Editing a helical minibinder against a Cupriavidus LysR-type protein

The target, an HTH lysR-type domain-containing protein from Cupriavidus: MWSTHPPRKPDPPGSTPAPERERYTVALPVRPPEDFQHHNPPIRHVNTGHLRRFILLMQFRSAIAAERHSGIRAACILYATRRIEERLGVVLFIRESNQMLPTPAAIRLYPCAVRLLAMWDTIIEDSHARSRNQAPTDE

The starting binder, 74 residues long: DDDEEEKYYKKYYKPIQKMVKITRKFKKAREEAKKKGADPKEVEKLWKKIEELFNELIEELLKIFIKENDKKEQ

The predicted pose of the binder on its target:
Amino acid sequence: MWSTHPPRKPDPPGSTPAPERERYTVALPVRPPEDFQHHNPPIRHVNTGHLRRFILLMQFRSAIAAERHSGIRAACILYATRRIEERLGVVLFIRESNQMLPTPAAIRLYPCAVRLLAMWDTIIEDSHARSRNQAPTDE
Amino acid sequence: DDDEEEKYYKKYYKPIQKMVKITRKFKKAREEAKKKGADPKEVEKLWKKIEELFNELIEELLKIFIKENDKKEQ
């Protein structure tokens, strides 16, 4: 049986329009030169990208469902979550049938990850918004 | 119980200090980016340092939460 992965659909009408960036179009223009080859580069630290993908997996309990929502490939979501597990020496998810069940460690980690990302996004968004809203200084 | 308060203080003091350092460097990076004739390489270096500090903060906090979970399981 072929695993047919339907194309990304737009979000249902009348729900929440805000989270549909990257709806149907895959906007992953910037990655390490495609295809995480057979070699895994050494990881430096858990970073914000790892946390975003962990949060998606926590919210949707399925990498495929998280991809449908975010446009980030399911393989990338799983890979980032595994890097967190490897770096911290813990198990965050257990695969159960078609779902990823969070462990107690993941449940405790989730609110911290959300808070850390919110802080980082505020820092980054403030920097970009100020540059755009002020008169351009670059000629 | 004084023991518990001292453990909490020691646990979070370093992450809090790192957050203060990040905030200060963020302010510096914004000021450098606004300067006429700002060197883009120097501004990029400041942002990379901020990202590095933030990644270290993330890992420090995650390790604290993992250890705290182990204690509660006992």

The target's site is mostly helical. It includes T48 and L51, R87 and L88, and a long stretch from A105 to H128, with loop residues such as V46 alongside. All structures and outcomes here are computed, so experiments could find different effects on binding.

Each step edits the baseline, the best binder so far. The first baseline is the starting design, which the model cannot place on the target with confidence.

1. What does K34D, a charge reversal in the binder's first helix, do? The ranking stays about level. Neither version docks convincingly, so there are no contacts to interpret, and the edit is not kept.

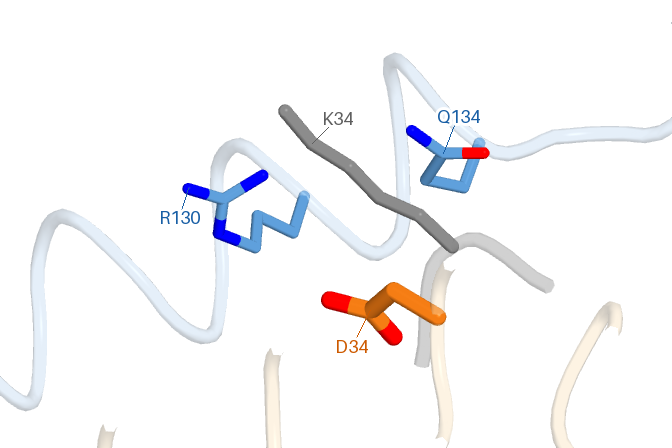
The binder's K34D near target R130 and Q134, with the old side chain gray, the new one orange and target residues blue. In every panel, a dashed line is a polar contact in that particular model; a bond that most other predictions lack is treated as absent in the text.

2. How do K36Y in the first helix and E51A in the second fare together? The pair ranks worse. Two charges are removed, but the placement remains uncertain and offers no explanation. The starting design stays the baseline.

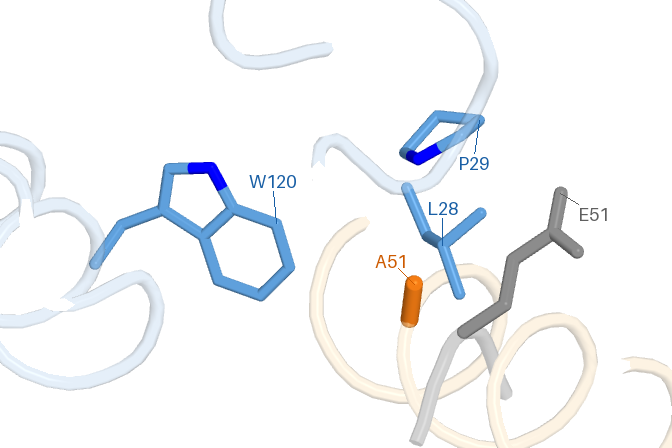
E51A with target L28, P29 and W120.

3. What happens with K27A in the first helix and W47G in the second? The predicted gain is large, and the binder now has a defined pose. Its A27 grazes target I123 and S127, while its G47 makes no lasting contact. Removing bulky side chains may let the helices settle against the target, though neither edit is tested alone. Both enter the baseline.

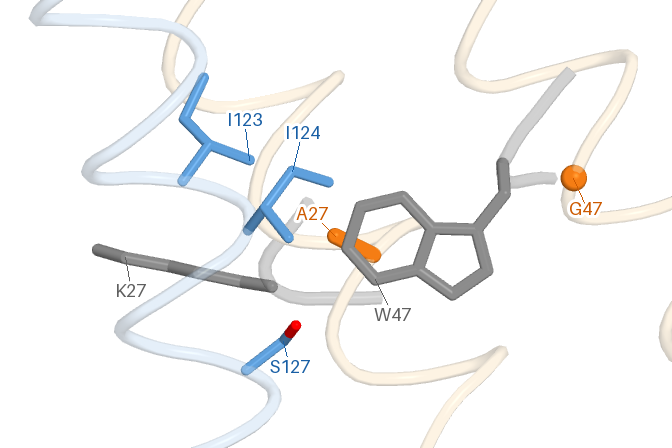
W47G and K27A with target I123, I124 and S127.

4. What follows from I58L and E59K, neighbors in the second helix? The design falls far behind in the prediction and loses its defined pose. The binder's I58 had nestled against target V46, N47, T48, L51 and L116, and its E59 had formed a salt bridge with target R87. Leucine reshapes a well-surrounded side chain, and lysine brings a positive charge toward an arginine. Either could be responsible, and both are discarded.

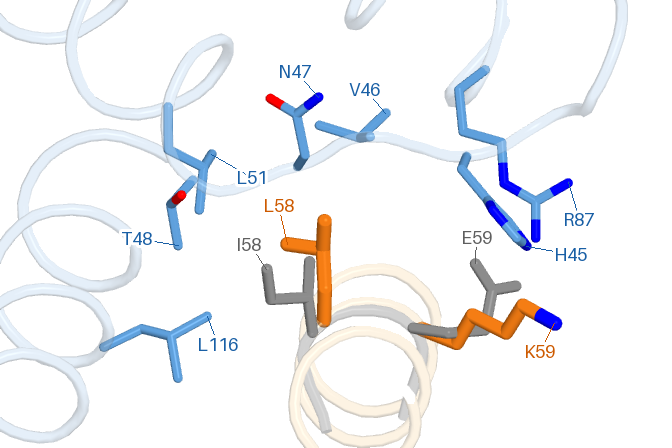
I58L and E59K with target residues including V46, L51, R87 and L116.

5. How does I50L, an exchange of isomers in the second helix, compare? It ranks worse. Either side chain rests against target W120, but with leucine the binder's F54 loses touch with target I123. The different branching may disturb the neighboring packing, and isoleucine stays.

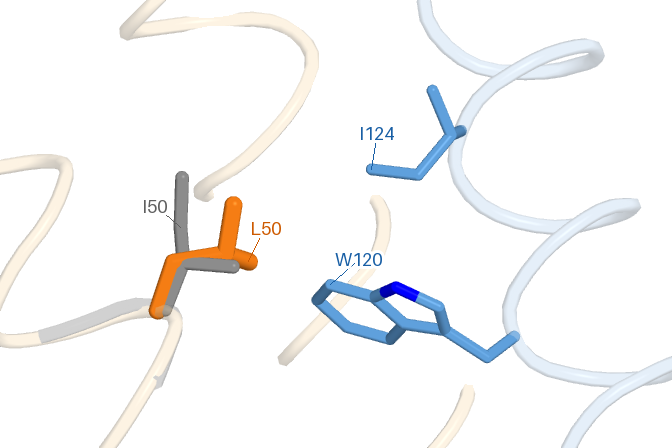
I50L with target W120 and I124.

6. What does E59L do by itself? It brings a predicted loss. The salt bridge to target R87 disappears, leucine finds no partner, and the binder moves. A new contact between binder L62 and target L109 does not make up the difference. The charge pair probably helps position the second helix, and E59 remains.

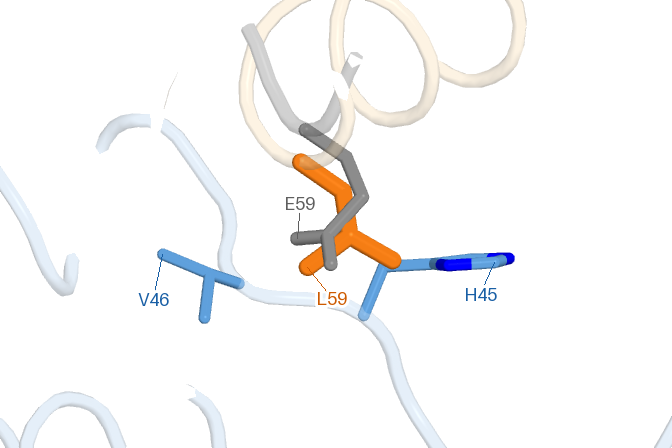
E59L with target H45 and V46.

7. What comes of E31R in the first helix? It comes out far ahead in the prediction and joins the baseline. The glutamate lay against target S127 and H128, hydrogen bonding to the latter. Arginine reaches along target D126 through A129 and hydrogen bonds to the D126 backbone, while its own backbone bonds to that of target S127. Binder R24 also gains a hydrogen bond to target T122, and binder A27 settles onto target I123 and S127. A long, positive side chain plausibly suits this helix end, with its free carbonyls and acidic residue.

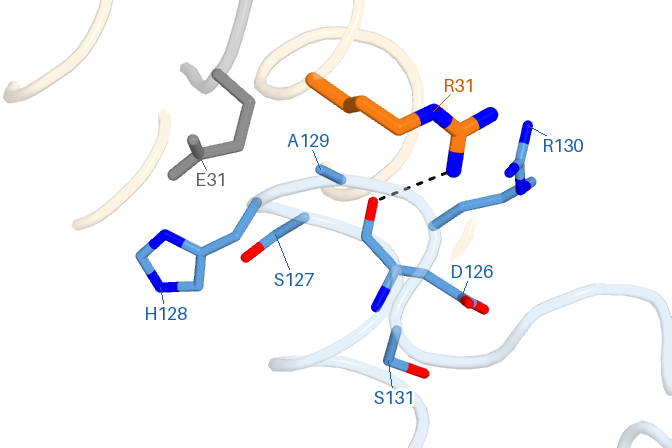
E31R with target residues D126 through S131.

8. What if R31E is combined with K34D? The design ranks far worse, and the baseline holds. Glutamate only brushes target D126, aspartate gives up the lysine's faint contact with target H128, and the contacts just gained by binder R24 and A27 vanish. Since this undoes step 7, losing the arginine is the likely main cause, although K34D may contribute.

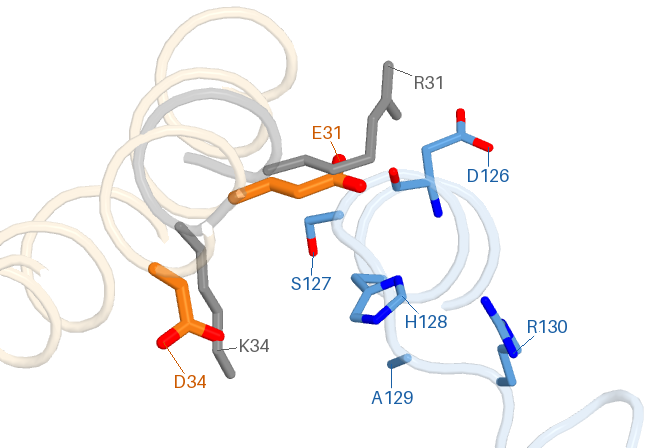
R31E and K34D with target residues D126 through R130.

9. What about R30I, one position earlier? The predicted loss is large. The binder's R30 had hydrogen bonded to target H128 and to the backbone of target S127, which an isoleucine side chain cannot do. The binder repositions, and its R24, A27 and R31 each lose a contact. R30 appears to help secure this whole stretch, and it stays.

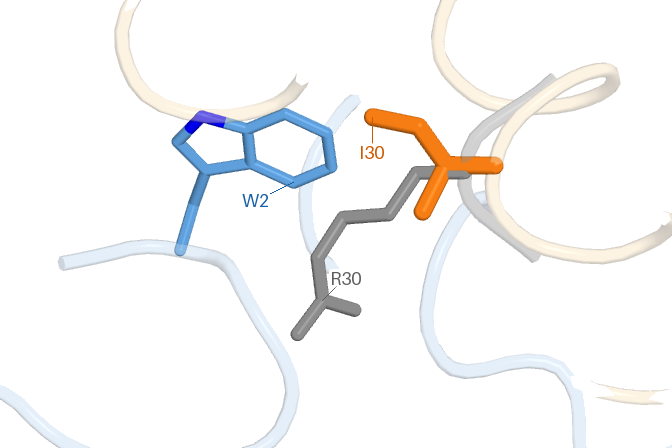
R30I with target W2.

10. How do K34Q in the first helix and F65L in the second compare with the baseline? They rank about the same. Glutamine touches target A129 and bonds to its backbone, though binder R30 loses its bond to target H128. The binder's F65 had covered target L88, A105, R108 and L109, and leucine retains only the last two. Gains and losses may cancel, and neither edit is kept.

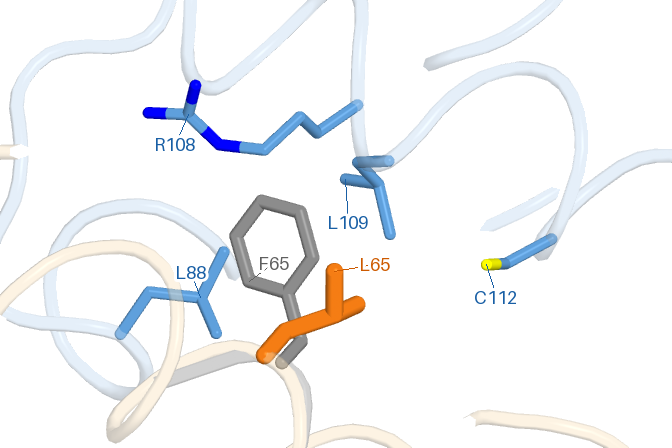
F65L with target L88, R108, L109 and C112.

11. What do N55Q and K63W, both in the second helix, produce? The pair comes out behind in the prediction and is dropped. The asparagine only skimmed target V46, N47 and T48, whereas the longer glutamine meets target H45 and bonds to the V46 backbone. Tryptophan loses the lysine's slight contact with target R87 and finds no stable replacement. The binder also sits differently, but the contacts do not say which edit is at fault.

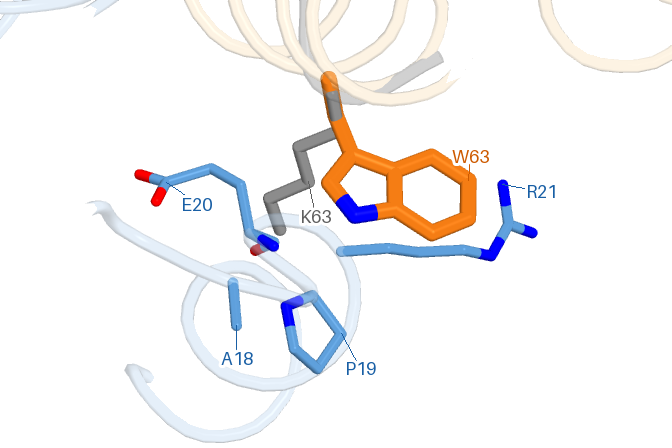
K63W with target A18, P19, E20 and R21.

12. What does F65K do on its own? The ranking hardly moves. Lysine trades the ring's contacts for one with target C112. Binder I58 and E59 gain contacts, while binder Y12, Y13 and L62 lose some. An aromatic ring is evidently not essential here, but with no predicted gain the baseline keeps it.

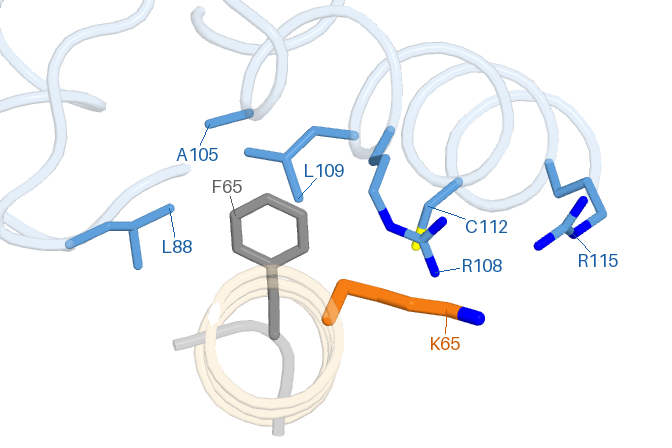
F65K with target residues including L88, R108, L109 and C112.

13. And F26Y in the first helix together with F65V? This pair ranks worse and is set aside. Neither ring at binder position 26 engages the target. Valine touches target R108 and C112 in a changed pose, and binder A27, L61 and N69 lose contacts despite a new salt bridge from binder E5 to target R115. Valine may be too short, or less suited to a helix than leucine and lysine, but F26Y could also be responsible.

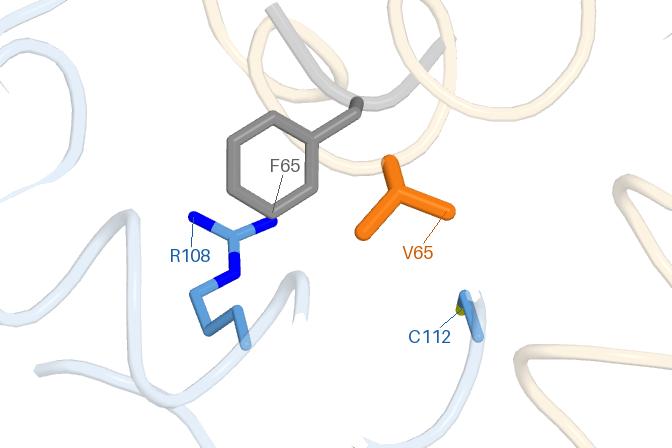
F65V with target R108 and C112.

14. What is the effect of K48R in the second helix? The prediction is essentially unchanged, as is the baseline. Both side chains are positive and neither holds a contact with the target, so the interface has little reason to respond.

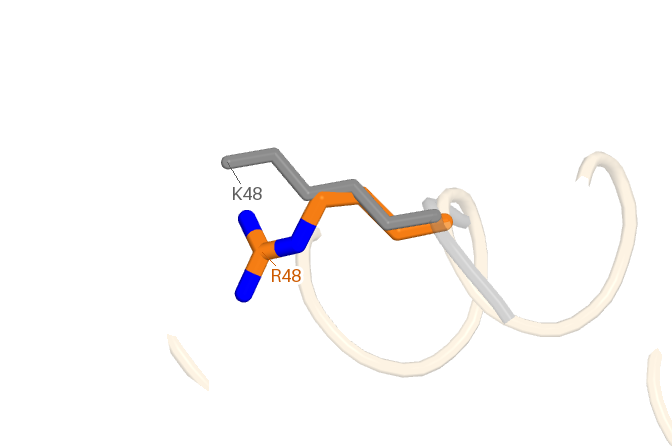
K48R, with no target residue close enough to draw.

15. How does Y12E, early in the first helix, fare? It comes out behind in the prediction, so tyrosine stays. The ring had leaned on target C112, and glutamate makes no such contact. The binder's Y13 also parts from target M119, suggesting that the ring helps seat its neighbor.

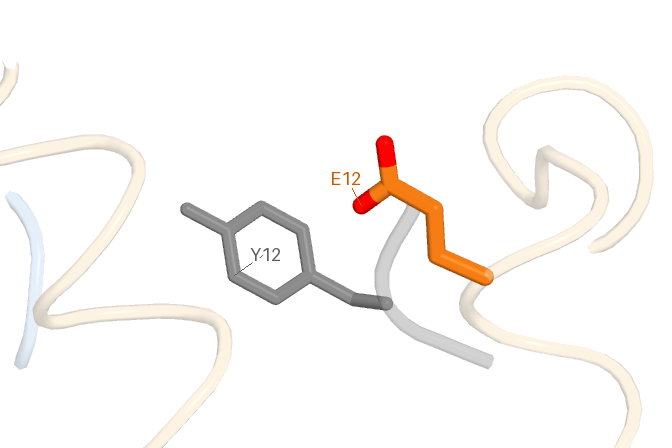
Y12E, with no target residue close enough to draw.

16. What happens when N55Q is paired with K72Q, near the binder's C-terminus? There is no clear predicted gain or loss, and neither edit is adopted. Binder Q55 again reaches target H45 and the V46 backbone. Binder Q72 has less contact with target R108 than the lysine did, and binder R30 loses its bond to target H128. The tolerance of N55Q here points toward K63W as the trouble in step 11, without proving it.

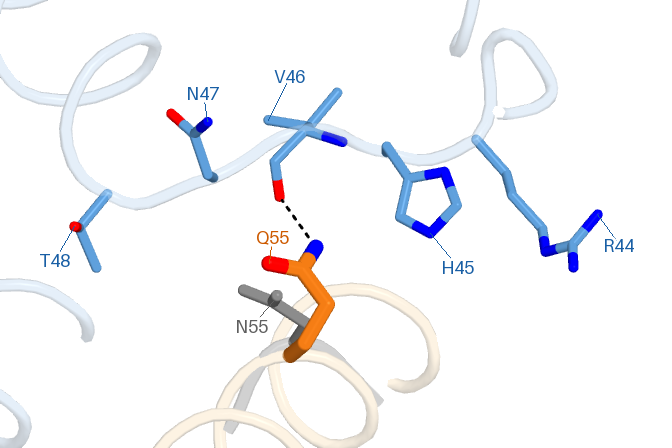
N55Q with target residues R44 through T48.

17. What about Y12Q, with a neutral polar side chain? It ranks worse and is not kept. As with glutamate, the contacts with target C112 and M119 go, and binder A27 also leaves target I123. Since both replacements fall behind, the missing ring is a likelier cause than charge.

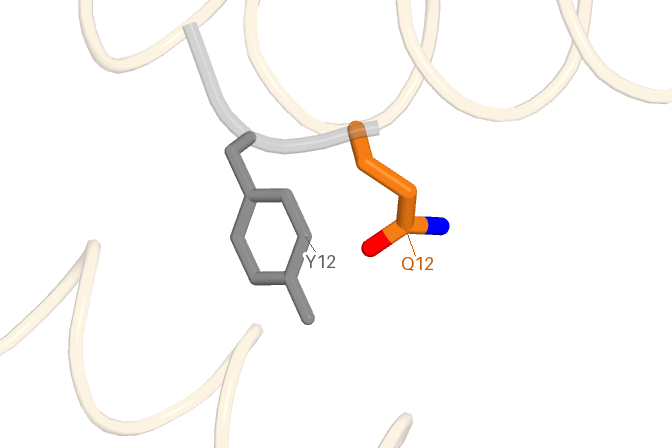
Y12Q, with no target residue close enough to draw.

18. What results from R30I combined with F54L in the second helix? The design ranks far worse, and its placement becomes uncertain. The binder's R30 had bonded to target S127 and H128, and its F54 had lain among target T48, L116, M119, W120 and I123. Leucine may fill that space poorly, but R30I alone already causes a large predicted loss, so the share of F54L is unknown.

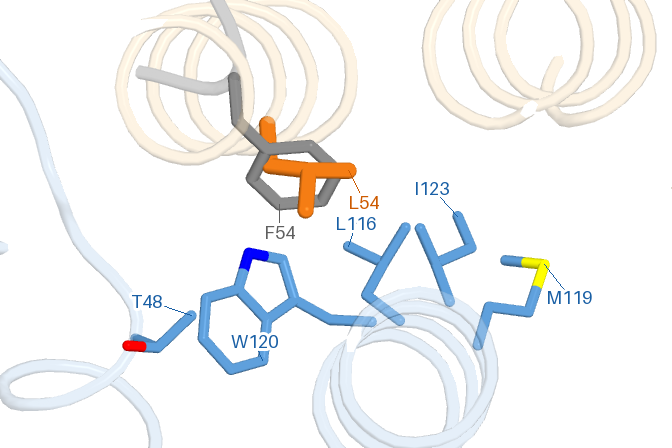
F54L with target T48, L116, M119, W120 and I123.

The best design is the baseline from step 7, carrying K27A, E31R and W47G. It ranks far better than the start and has a confidently predicted interface.

Its sequence: DDDEEEKYYKKYYKPIQKMVKITRKFAKARREAKKKGADPKEVEKLGKKIEELFNELIEELLKIFIKENDKKEQ

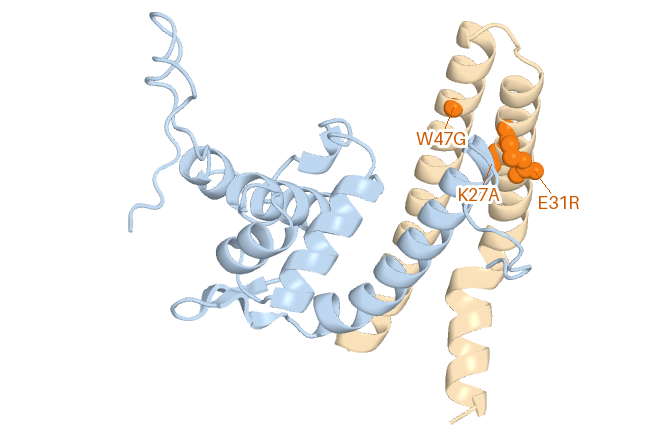
The final complex, with the target pale blue, the binder pale orange and side chains that differ from the start as orange spheres.

For this target, the predictions favor a nonpolar contact surface with polar anchors at its edges. The clearest anchors are arginines at binder positions 30 and 31, hydrogen bonding to the target's D126 to H128 stretch. Binder R24 supports them by pairing with target D126, and an acidic side chain at binder position 59 pairs with target R87. Small residues at binder positions 27 and 47 are favored as a pair.

Between the anchors, binder I50, F54 and I58 cover the hydrophobic surface running from target V46 and L51 to W120 and I123, although only I50 is tested alone. Binder Y12 supplies a ring against target C112. Binder position 65 is more forgiving, accepting lysine, or leucine alongside K34Q.

The predictions argue against isoleucine at binder position 30, glutamate at 31, glutamate or glutamine at 12, and giving up the acid at 59. Even exchanging isoleucine for leucine at 50 brings a predicted loss, so shape seems to matter as well as hydrophobicity.